The binder covered a largely helical face of an acyl carrier protein from an unclassified Ottowia, where a patch of nonpolar side chains lay among acidic residues and exposed backbone. The binder itself was a helical miniprotein of 64 residues. Every structure and binding outcome described here was computed rather than measured.

Target sequence: MTSPVAHELLRLAQRFFKIDQAAIQPDTPLNAVGDSLDMVDFLADVEAEFGIAISDADLADARSVGDLATVVERLCAEKQAKAGAKVAS

Starting binder sequence: PSEAERLRRRLKEELEELEIMVPEPSESFYEDVDKLLREVEEAPDPEELYKRVQRFIEFVKRSQ

Backbone model:
Amino acid sequence: MTSPVAHELLRLAQRFFKIDQAAIQPDTPLNAVGDSLDMVDFLADVEAEFGIAISDADLADARSVGDLATVVERLCAEKQAKAGAKVAS
Amino acid sequence: PSEAERLRRRLKEELEELEIMVPEPSESFYEDVDKLLREVEEAPDPEELYKRVQRFIEFVKRSQ
């Protein structure tokens, strides 16, 4: 049903915010999941878990949990493409 | 003053400005700002706090 990235984001969010998995939907606004500082800390966990850096421009377009999953999926794909290019030479 | 001390001062100023800009701050907002101010004072490398503070400010502004 969900992508591996979306599944892992849900797992991290459940653990971090102590909320029921059913309460988090793709259209759930990020500002409804926790307060502003909690979200900052959650994003730091996401960056560490996936080995990515989420920019302010990335976050400007991410209003919901689903938007965040899309951003993380994109950043992971970019990371893999860059690593693959080095190996393929 | 060192680069770290200049950054600490900048971060404190931005958090103080944010407090003025929020018209009906919650109890958790004040707790969060106080926590961040303490971290700015105590962190050995405040550059790592820059992103954390900027994101906090952005998320607070979004909820306004």

In the starting model, the binder's third helix supplied most of the interface. Its Phe56 and Phe59 lay against the target stretch from Ser36 to Leu43, while its Lys51, Arg52 and Arg55 formed salt bridges with the target's Asp41 or Glu47. From the second helix, Asp32 and Leu36 rested on the target's Leu37. Each variant was made from the best design so far, called the template, and all mutations were in the binder.

## Variant 1: Phe59 to Ala

The Phe59 to Ala variant was predicted to bind less tightly than the template. The ring had reached from the third helix to the target's Ser36, Met39, Val40 and Leu43, whereas the methyl group of alanine only grazed Ser36. The binder's Arg62 also lost its hydrogen bonds to the target backbone, suggesting that bulk at position 59 both covered nonpolar surface and steadied the end of the helix.

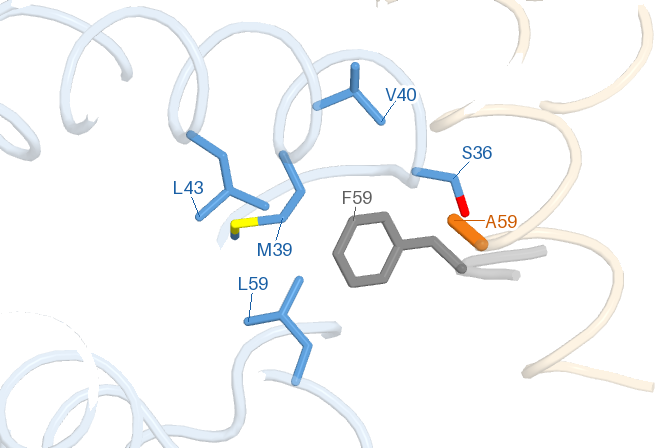
Phe59 to Ala, with the old side chain in gray, the new one in orange, and target Ser36, Met39, Val40, Leu43 and Leu59 in blue. Each close-up shows one of several predicted models, with close polar atoms joined by dashes; only those that persist from model to model count as bonds in the text.

## Variant 2: Glu13 to Gly

Taken on its own, Glu13 to Gly appeared neutral for predicted binding. Neither residue made steady contact with the target from this site in the first helix. Glycine generally destabilizes helices, but no such cost showed in the binding prediction, and the template was kept.

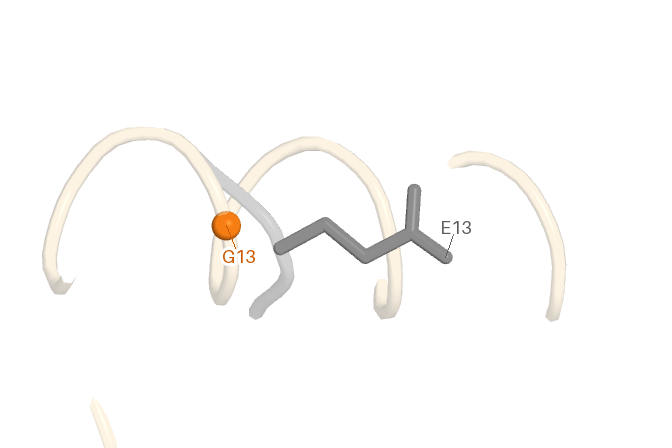
Glu13 to Gly, with no target residue near enough to draw.

## Variant 3: positions 55, 56, 59 and 62

Arg55 to Met, Phe56 to Leu, Phe59 to Arg and Arg62 to Lys together gave far worse predicted binding than the template. The variant could not be placed reliably on the target, so its contacts were unknown. Methionine could not keep the salt bridge to the target's Glu47, and arginine brought a charge to a site that had faced mostly nonpolar residues. Either might have mattered, but neither was tested alone.

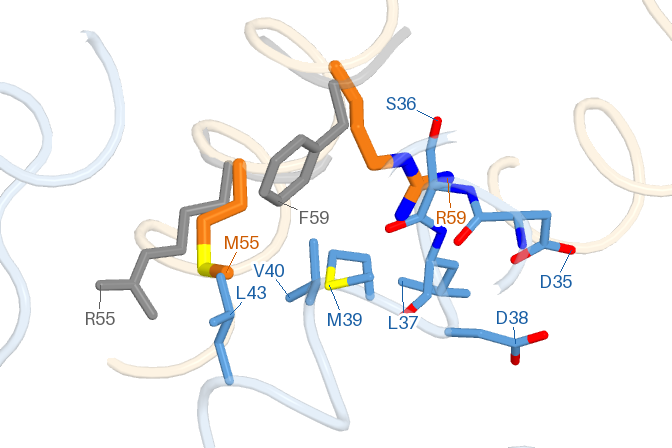
Arg55 to Met and Phe59 to Arg, laid onto the template's pose near target Asp35 through Val40 and Leu43.

## Variant 4: positions 52, 55, 59 and 62

Arg52 to Tyr, Arg55 to Leu, Phe59 to Ser and Arg62 to Gln were expected to make a much looser binder. No dependable binding geometry emerged. The set removed arginines that had paired with the target's Asp41 and Glu47 and replaced a central ring with a small polar group, so charge pairing and packing probably suffered together.

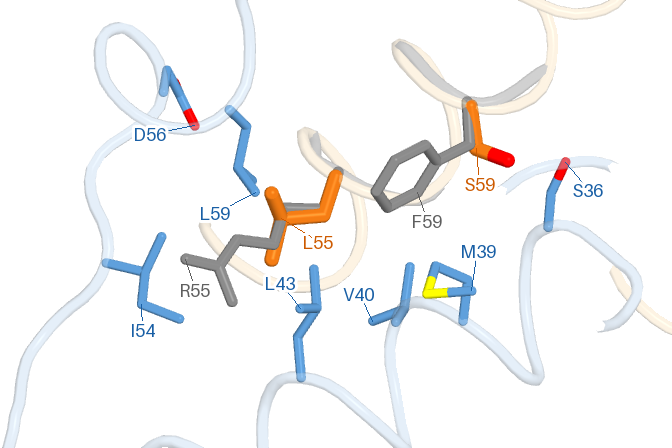
Arg55 to Leu and Phe59 to Ser, superimposed on the template's pose beside target residues including Met39, Val40, Leu43 and Ile54.

## Variant 5: Ala4 to Pro

Next to the template, the Ala4 to Pro variant was modelled as binding about equally well. The site had no lasting contact with the target before or after. It lay near the start of the first helix, where proline is usually tolerated better than in the middle.

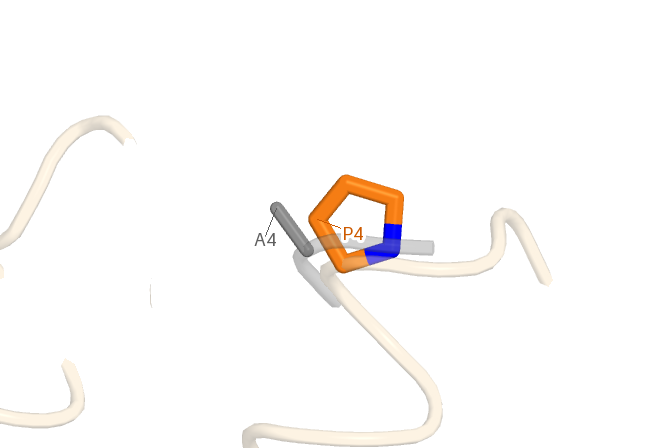
Ala4 to Pro, with no target residue in drawing range.

## Variant 6: Phe59 to Leu

With Phe59 changed to Leu, predicted affinity held steady. Leucine still lay against the target's Ser36 and Met39, though no longer against Val40 or Leu43. Set beside the alanine result, this suggested that the position needed a sizeable hydrophobic side chain, but not necessarily a ring. The template kept phenylalanine.

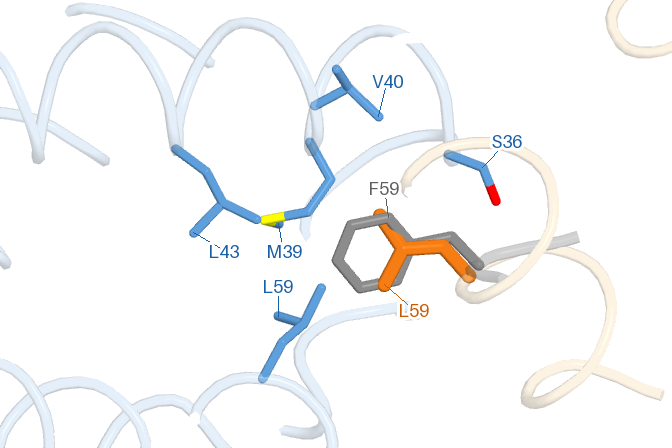
Phe59 to Leu beside target Ser36, Met39, Val40, Leu43 and Leu59.

## Variant 7: Pro23 to Glu

The Pro23 to Glu variant was predicted to bind about as tightly as the template. Neither side chain engaged the target from this loop, which probably explained why an added negative charge mattered little despite the acidic binding site.

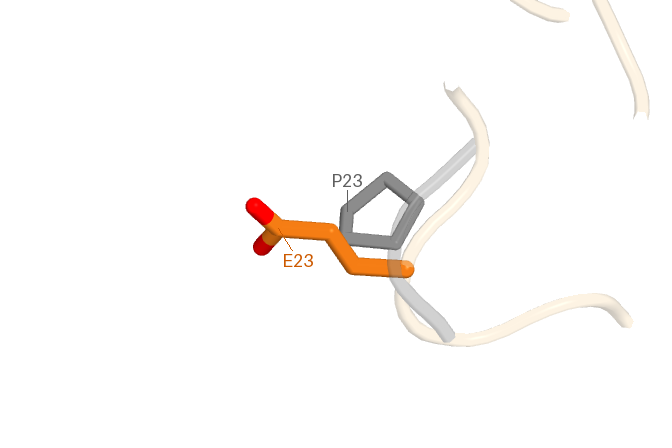
Pro23 to Glu, with no target residue close enough to show.

## Variant 8: positions 32, 59, 62 and 63

Taken together, Asp32 to Ile, Phe59 to Tyr, Arg62 to Tyr and Ser63 to His strongly disfavored predicted binding. The binder's position on the target became uncertain. Removing the charge near the target's Asp35 might have eased repulsion, but any such benefit was outweighed. Possible costs included a hydroxyl directed at nonpolar surface from position 59 and the loss of the arginine that had bonded to the target backbone.

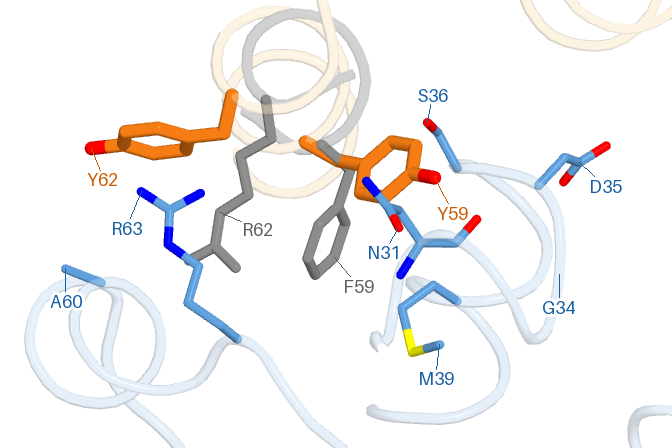
Phe59 to Tyr and Arg62 to Tyr, laid onto the template's pose near target residues including Asn31, Ser36, Met39 and Arg63.

## Variant 9: positions 56, 58, 59 and 62

Phe56 to Tyr, Glu58 to Leu, Phe59 to Leu and Arg62 to Gln together gave better predicted binding than the template, and all were carried forward. The binder's Glu58 had made no steady contact, but Leu58 settled against the target's Asp56 and Leu59. Tyr56 retained the ring's contacts with target Ser36 and Leu37, while the binder's Leu59 rested on target Met39.

Gln62 hydrogen-bonded to the backbone of target Leu59 and Ala60 and lay against target Arg63, where arginine had placed like charges together. The binder's Ser28 also gained a hydrogen bond to target Asp35. Added packing and reduced repulsion were plausible causes, although no single mutation could be credited.

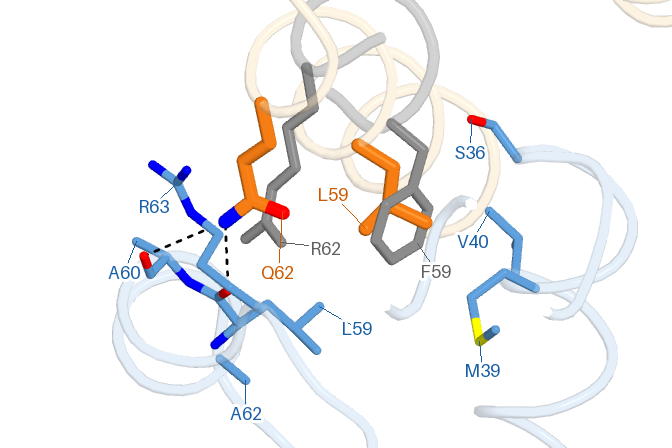
Arg62 to Gln and Phe59 to Leu among target residues including Met39, Leu59, Ala60 and Arg63.

## Variant 10: Ser2 to Pro

Ser2 to Pro was expected to make a tighter binder, and it joined the template. Neither residue made steady contact with the target from the start of the first helix, and the hydrogen bond between binder Ser28 and target Asp35 disappeared. The contacts did not explain the gain.

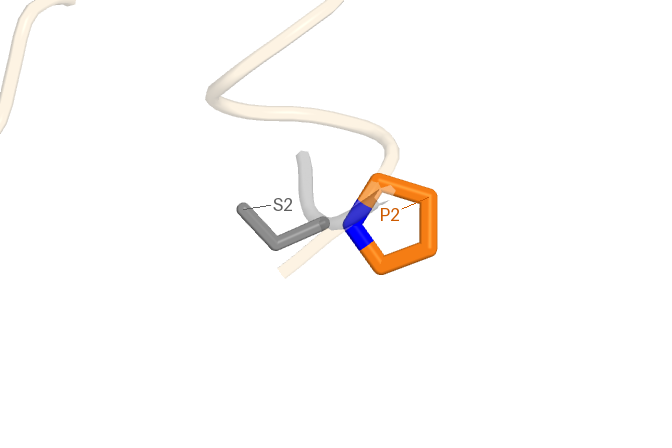
Ser2 to Pro, with no target residue near enough to appear.

## Variant 11: positions 36, 52, 62 and 63

Next to the template, the variant carrying Leu36 to Asn, Arg52 to Ala, Gln62 to Glu and Ser63 to Thr was modelled as binding far worse. It yielded no trustworthy arrangement of the complex. The mutations removed a hydrophobic partner of the target's Leu37 and the charge paired with its Asp41, while adding a carboxylate toward an already acidic face. Their separate effects remained unresolved.

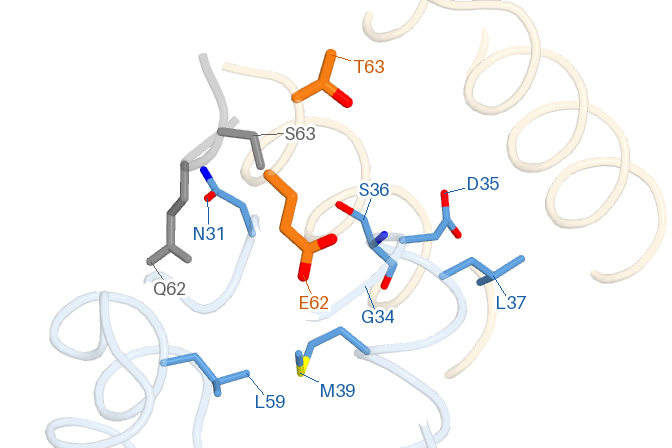
Gln62 to Glu and Ser63 to Thr, superimposed on the template's pose near target residues including Asn31, Asp35, Ser36 and Leu59.

## Variant 12: Gln62 to Lys

With Gln62 changed to Lys, computed affinity stayed about the same. Lysine gave up glutamine's contacts but lay against the target's Ala60 and hydrogen-bonded to the backbone of its Ala62. The site apparently accepted different flexible hydrogen-bond donors, even a positive one. Glutamine was retained.

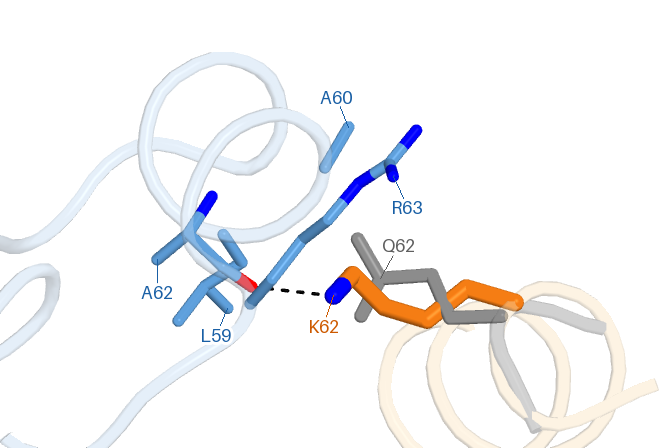
Gln62 to Lys beside target Leu59, Ala60, Ala62 and Arg63.

## Variant 13: positions 28, 32, 51 and 59

The variant combining Ser28 to Lys, Asp32 to Leu, Lys51 to Arg and Leu59 to Phe was predicted to bind much less tightly than the template. No reliable complex was available to explain why. Phenylalanine had fitted at position 59 in the starting design, arginine preserved the charge facing target Glu47, and the other changes seemed compatible with target Asp35. Individually reasonable substitutions thus proved unfavorable as a set.

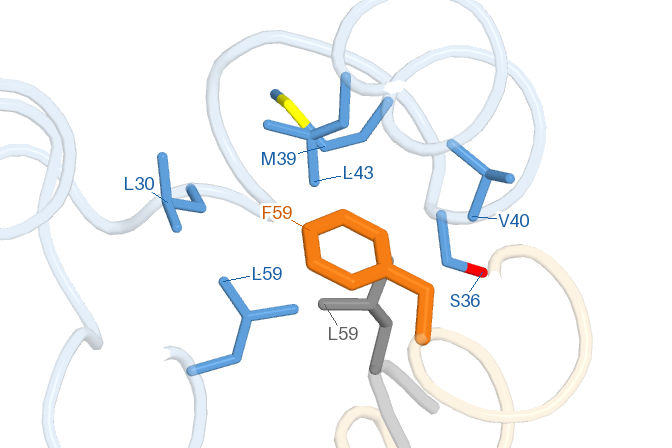
Leu59 to Phe among target residues including Ser36, Met39, Val40 and Leu43.

## Variant 14: positions 28, 35, 58 and 63

In combination, Ser28 to His, Lys35 to Trp, Leu58 to His and Ser63 to Tyr weighed heavily against predicted binding. His28 and Trp35, like their predecessors in the second helix, only brushed the target. His58 kept contact with target Asp56 but lost target Leu59, and the binder's Gln62 lost its bond to the backbone of target Ala60.

There were new contacts too: the binder's Tyr63 bonded to the backbone of target Ala62, its Arg52 reached target Val40, and its Arg55 paired with target Asp56. These did not compensate, perhaps because the nonpolar packing of Leu58 was worth more.

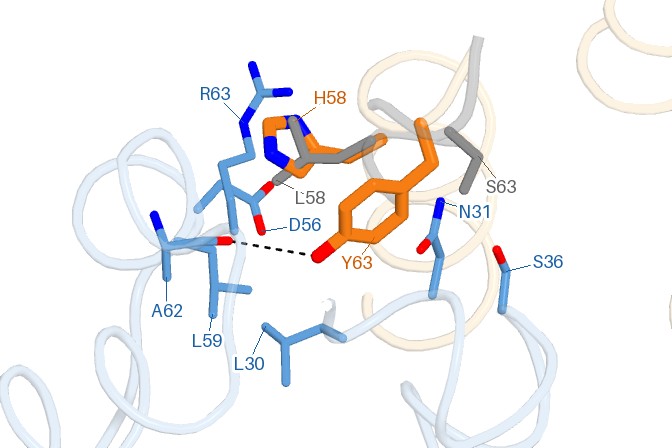
Ser63 to Tyr and Leu58 to His near target residues including Asn31, Asp56, Leu59 and Ala62.

## Variant 15: Tyr56 to Leu

Tyr56 to Leu gave far worse predicted binding than the template. Both side chains lay against the target's Ser36 and Leu37, so the contact partners alone did not account for the drop. Since phenylalanine had also been accommodated here, a broad aromatic face probably covered this surface better than a branched aliphatic group.

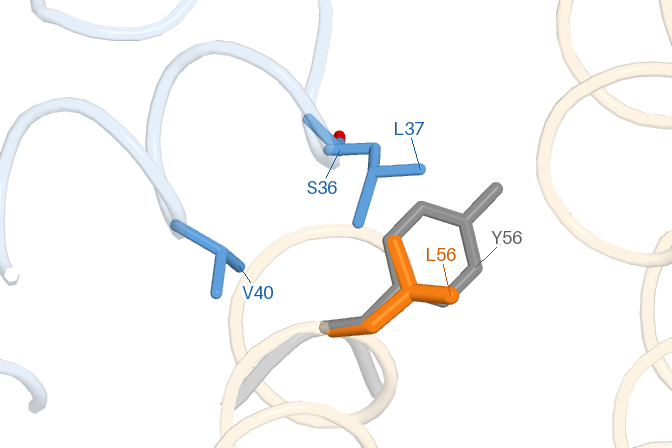
Tyr56 to Leu beside target Ser36, Leu37 and Val40.

## Variant 16: Arg55 to Thr

Arg55 to Thr was expected to tighten binding, and it was carried forward. Arginine had lain across the target's Val40 and Leu59, paired with its Glu47 and bonded to the backbone of its Ile54. Threonine kept the Val40 contact and formed a hydrogen bond to target Asp56. Meanwhile the binder's Lys51, already paired with Glu47, took over the bond to Ile54. With a neighbor covering those roles, a short side chain may have cost less to immobilize.

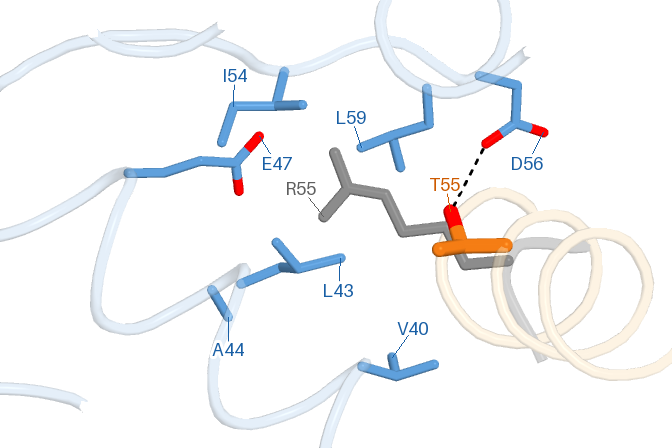
Arg55 to Thr among target residues including Val40, Glu47, Ile54 and Asp56.

## Variant 17: positions 55, 56, 58 and 62

Next to the template, the variant with Thr55 to Arg, Tyr56 to Phe, Leu58 to Glu and Gln62 to Arg was modelled as binding far worse. Each mutation restored a starting residue. Arg55 regained its salt bridge and replaced binder Lys51 at the backbone of target Ile54, Phe56 kept the ring's contacts, and Arg62 bonded to the backbone of target Leu59 and Ala62. Glu58, however, no longer engaged the target. The result supported the earlier gains as a group without ranking them.

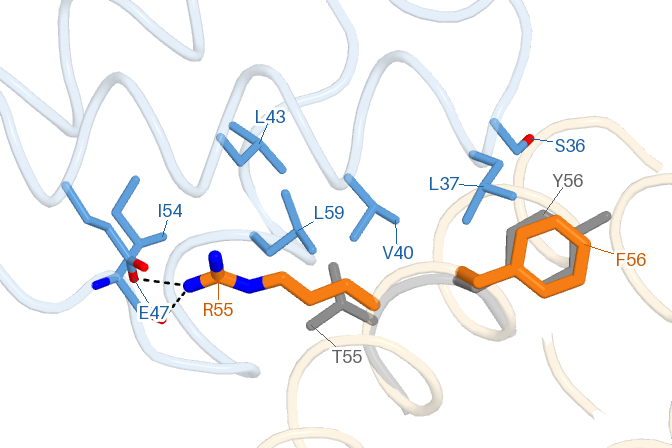
Thr55 to Arg and Tyr56 to Phe near target residues including Ser36, Leu37, Val40, Glu47 and Ile54.

## Variant 18: Gln54 to Met

With Gln54 changed to Met, predicted affinity was essentially unaltered. Both residues merely skimmed the target's Asp56 from the third helix, so methionine probably found little nonpolar surface to cover. The template was kept.

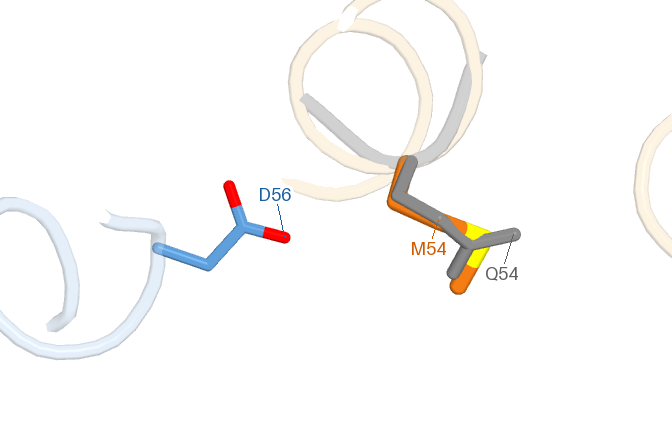
Gln54 to Met beside target Asp56.

## The final design

Variant 16 was the best design overall, with a confidently modelled interface and far better predicted binding than the start. It carried Ser2 to Pro, Arg55 to Thr, Phe56 to Tyr, Glu58 to Leu, Phe59 to Leu and Arg62 to Gln.

Final binder sequence: PPEAERLRRRLKEELEELEIMVPEPSESFYEDVDKLLREVEEAPDPEELYKRVQTYILLVKQSQ

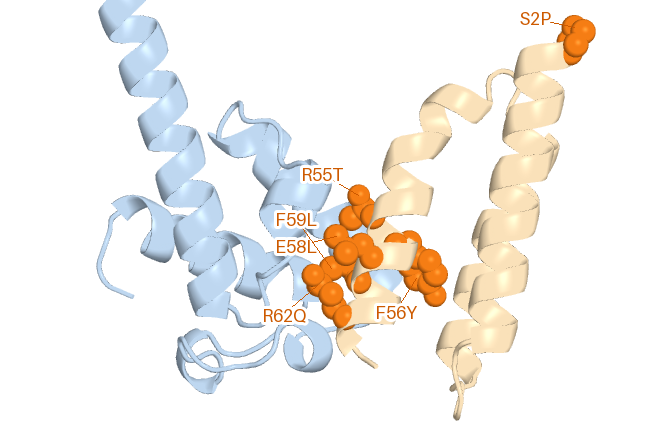
The final complex, with the target in pale blue, the binder in pale orange and the side chains that differ from the start as orange spheres.

The predictions favored a binder whose third helix presented a hydrophobic center: an aromatic ring at position 56 over target Ser36 and Leu37, a sizeable nonpolar side chain at 59 against target Met39, and leucine at 58 against target Leu59, although that leucine was never tested alone. The binder's Leu36 added cover from the second helix.

Around this center, the favored designs kept Lys51 and Arg52 opposite target Glu47 and Asp41, used threonine at 55 to reach target Asp56, and offered the target backbone a flexible donor such as glutamine or lysine at 62. Proline at position 2 also helped, for no evident reason at the interface. The predictions argued against alanine at 59, against leucine at 56 and, less specifically, against combinations that stripped away salt bridges while making the hydrophobic contacts polar.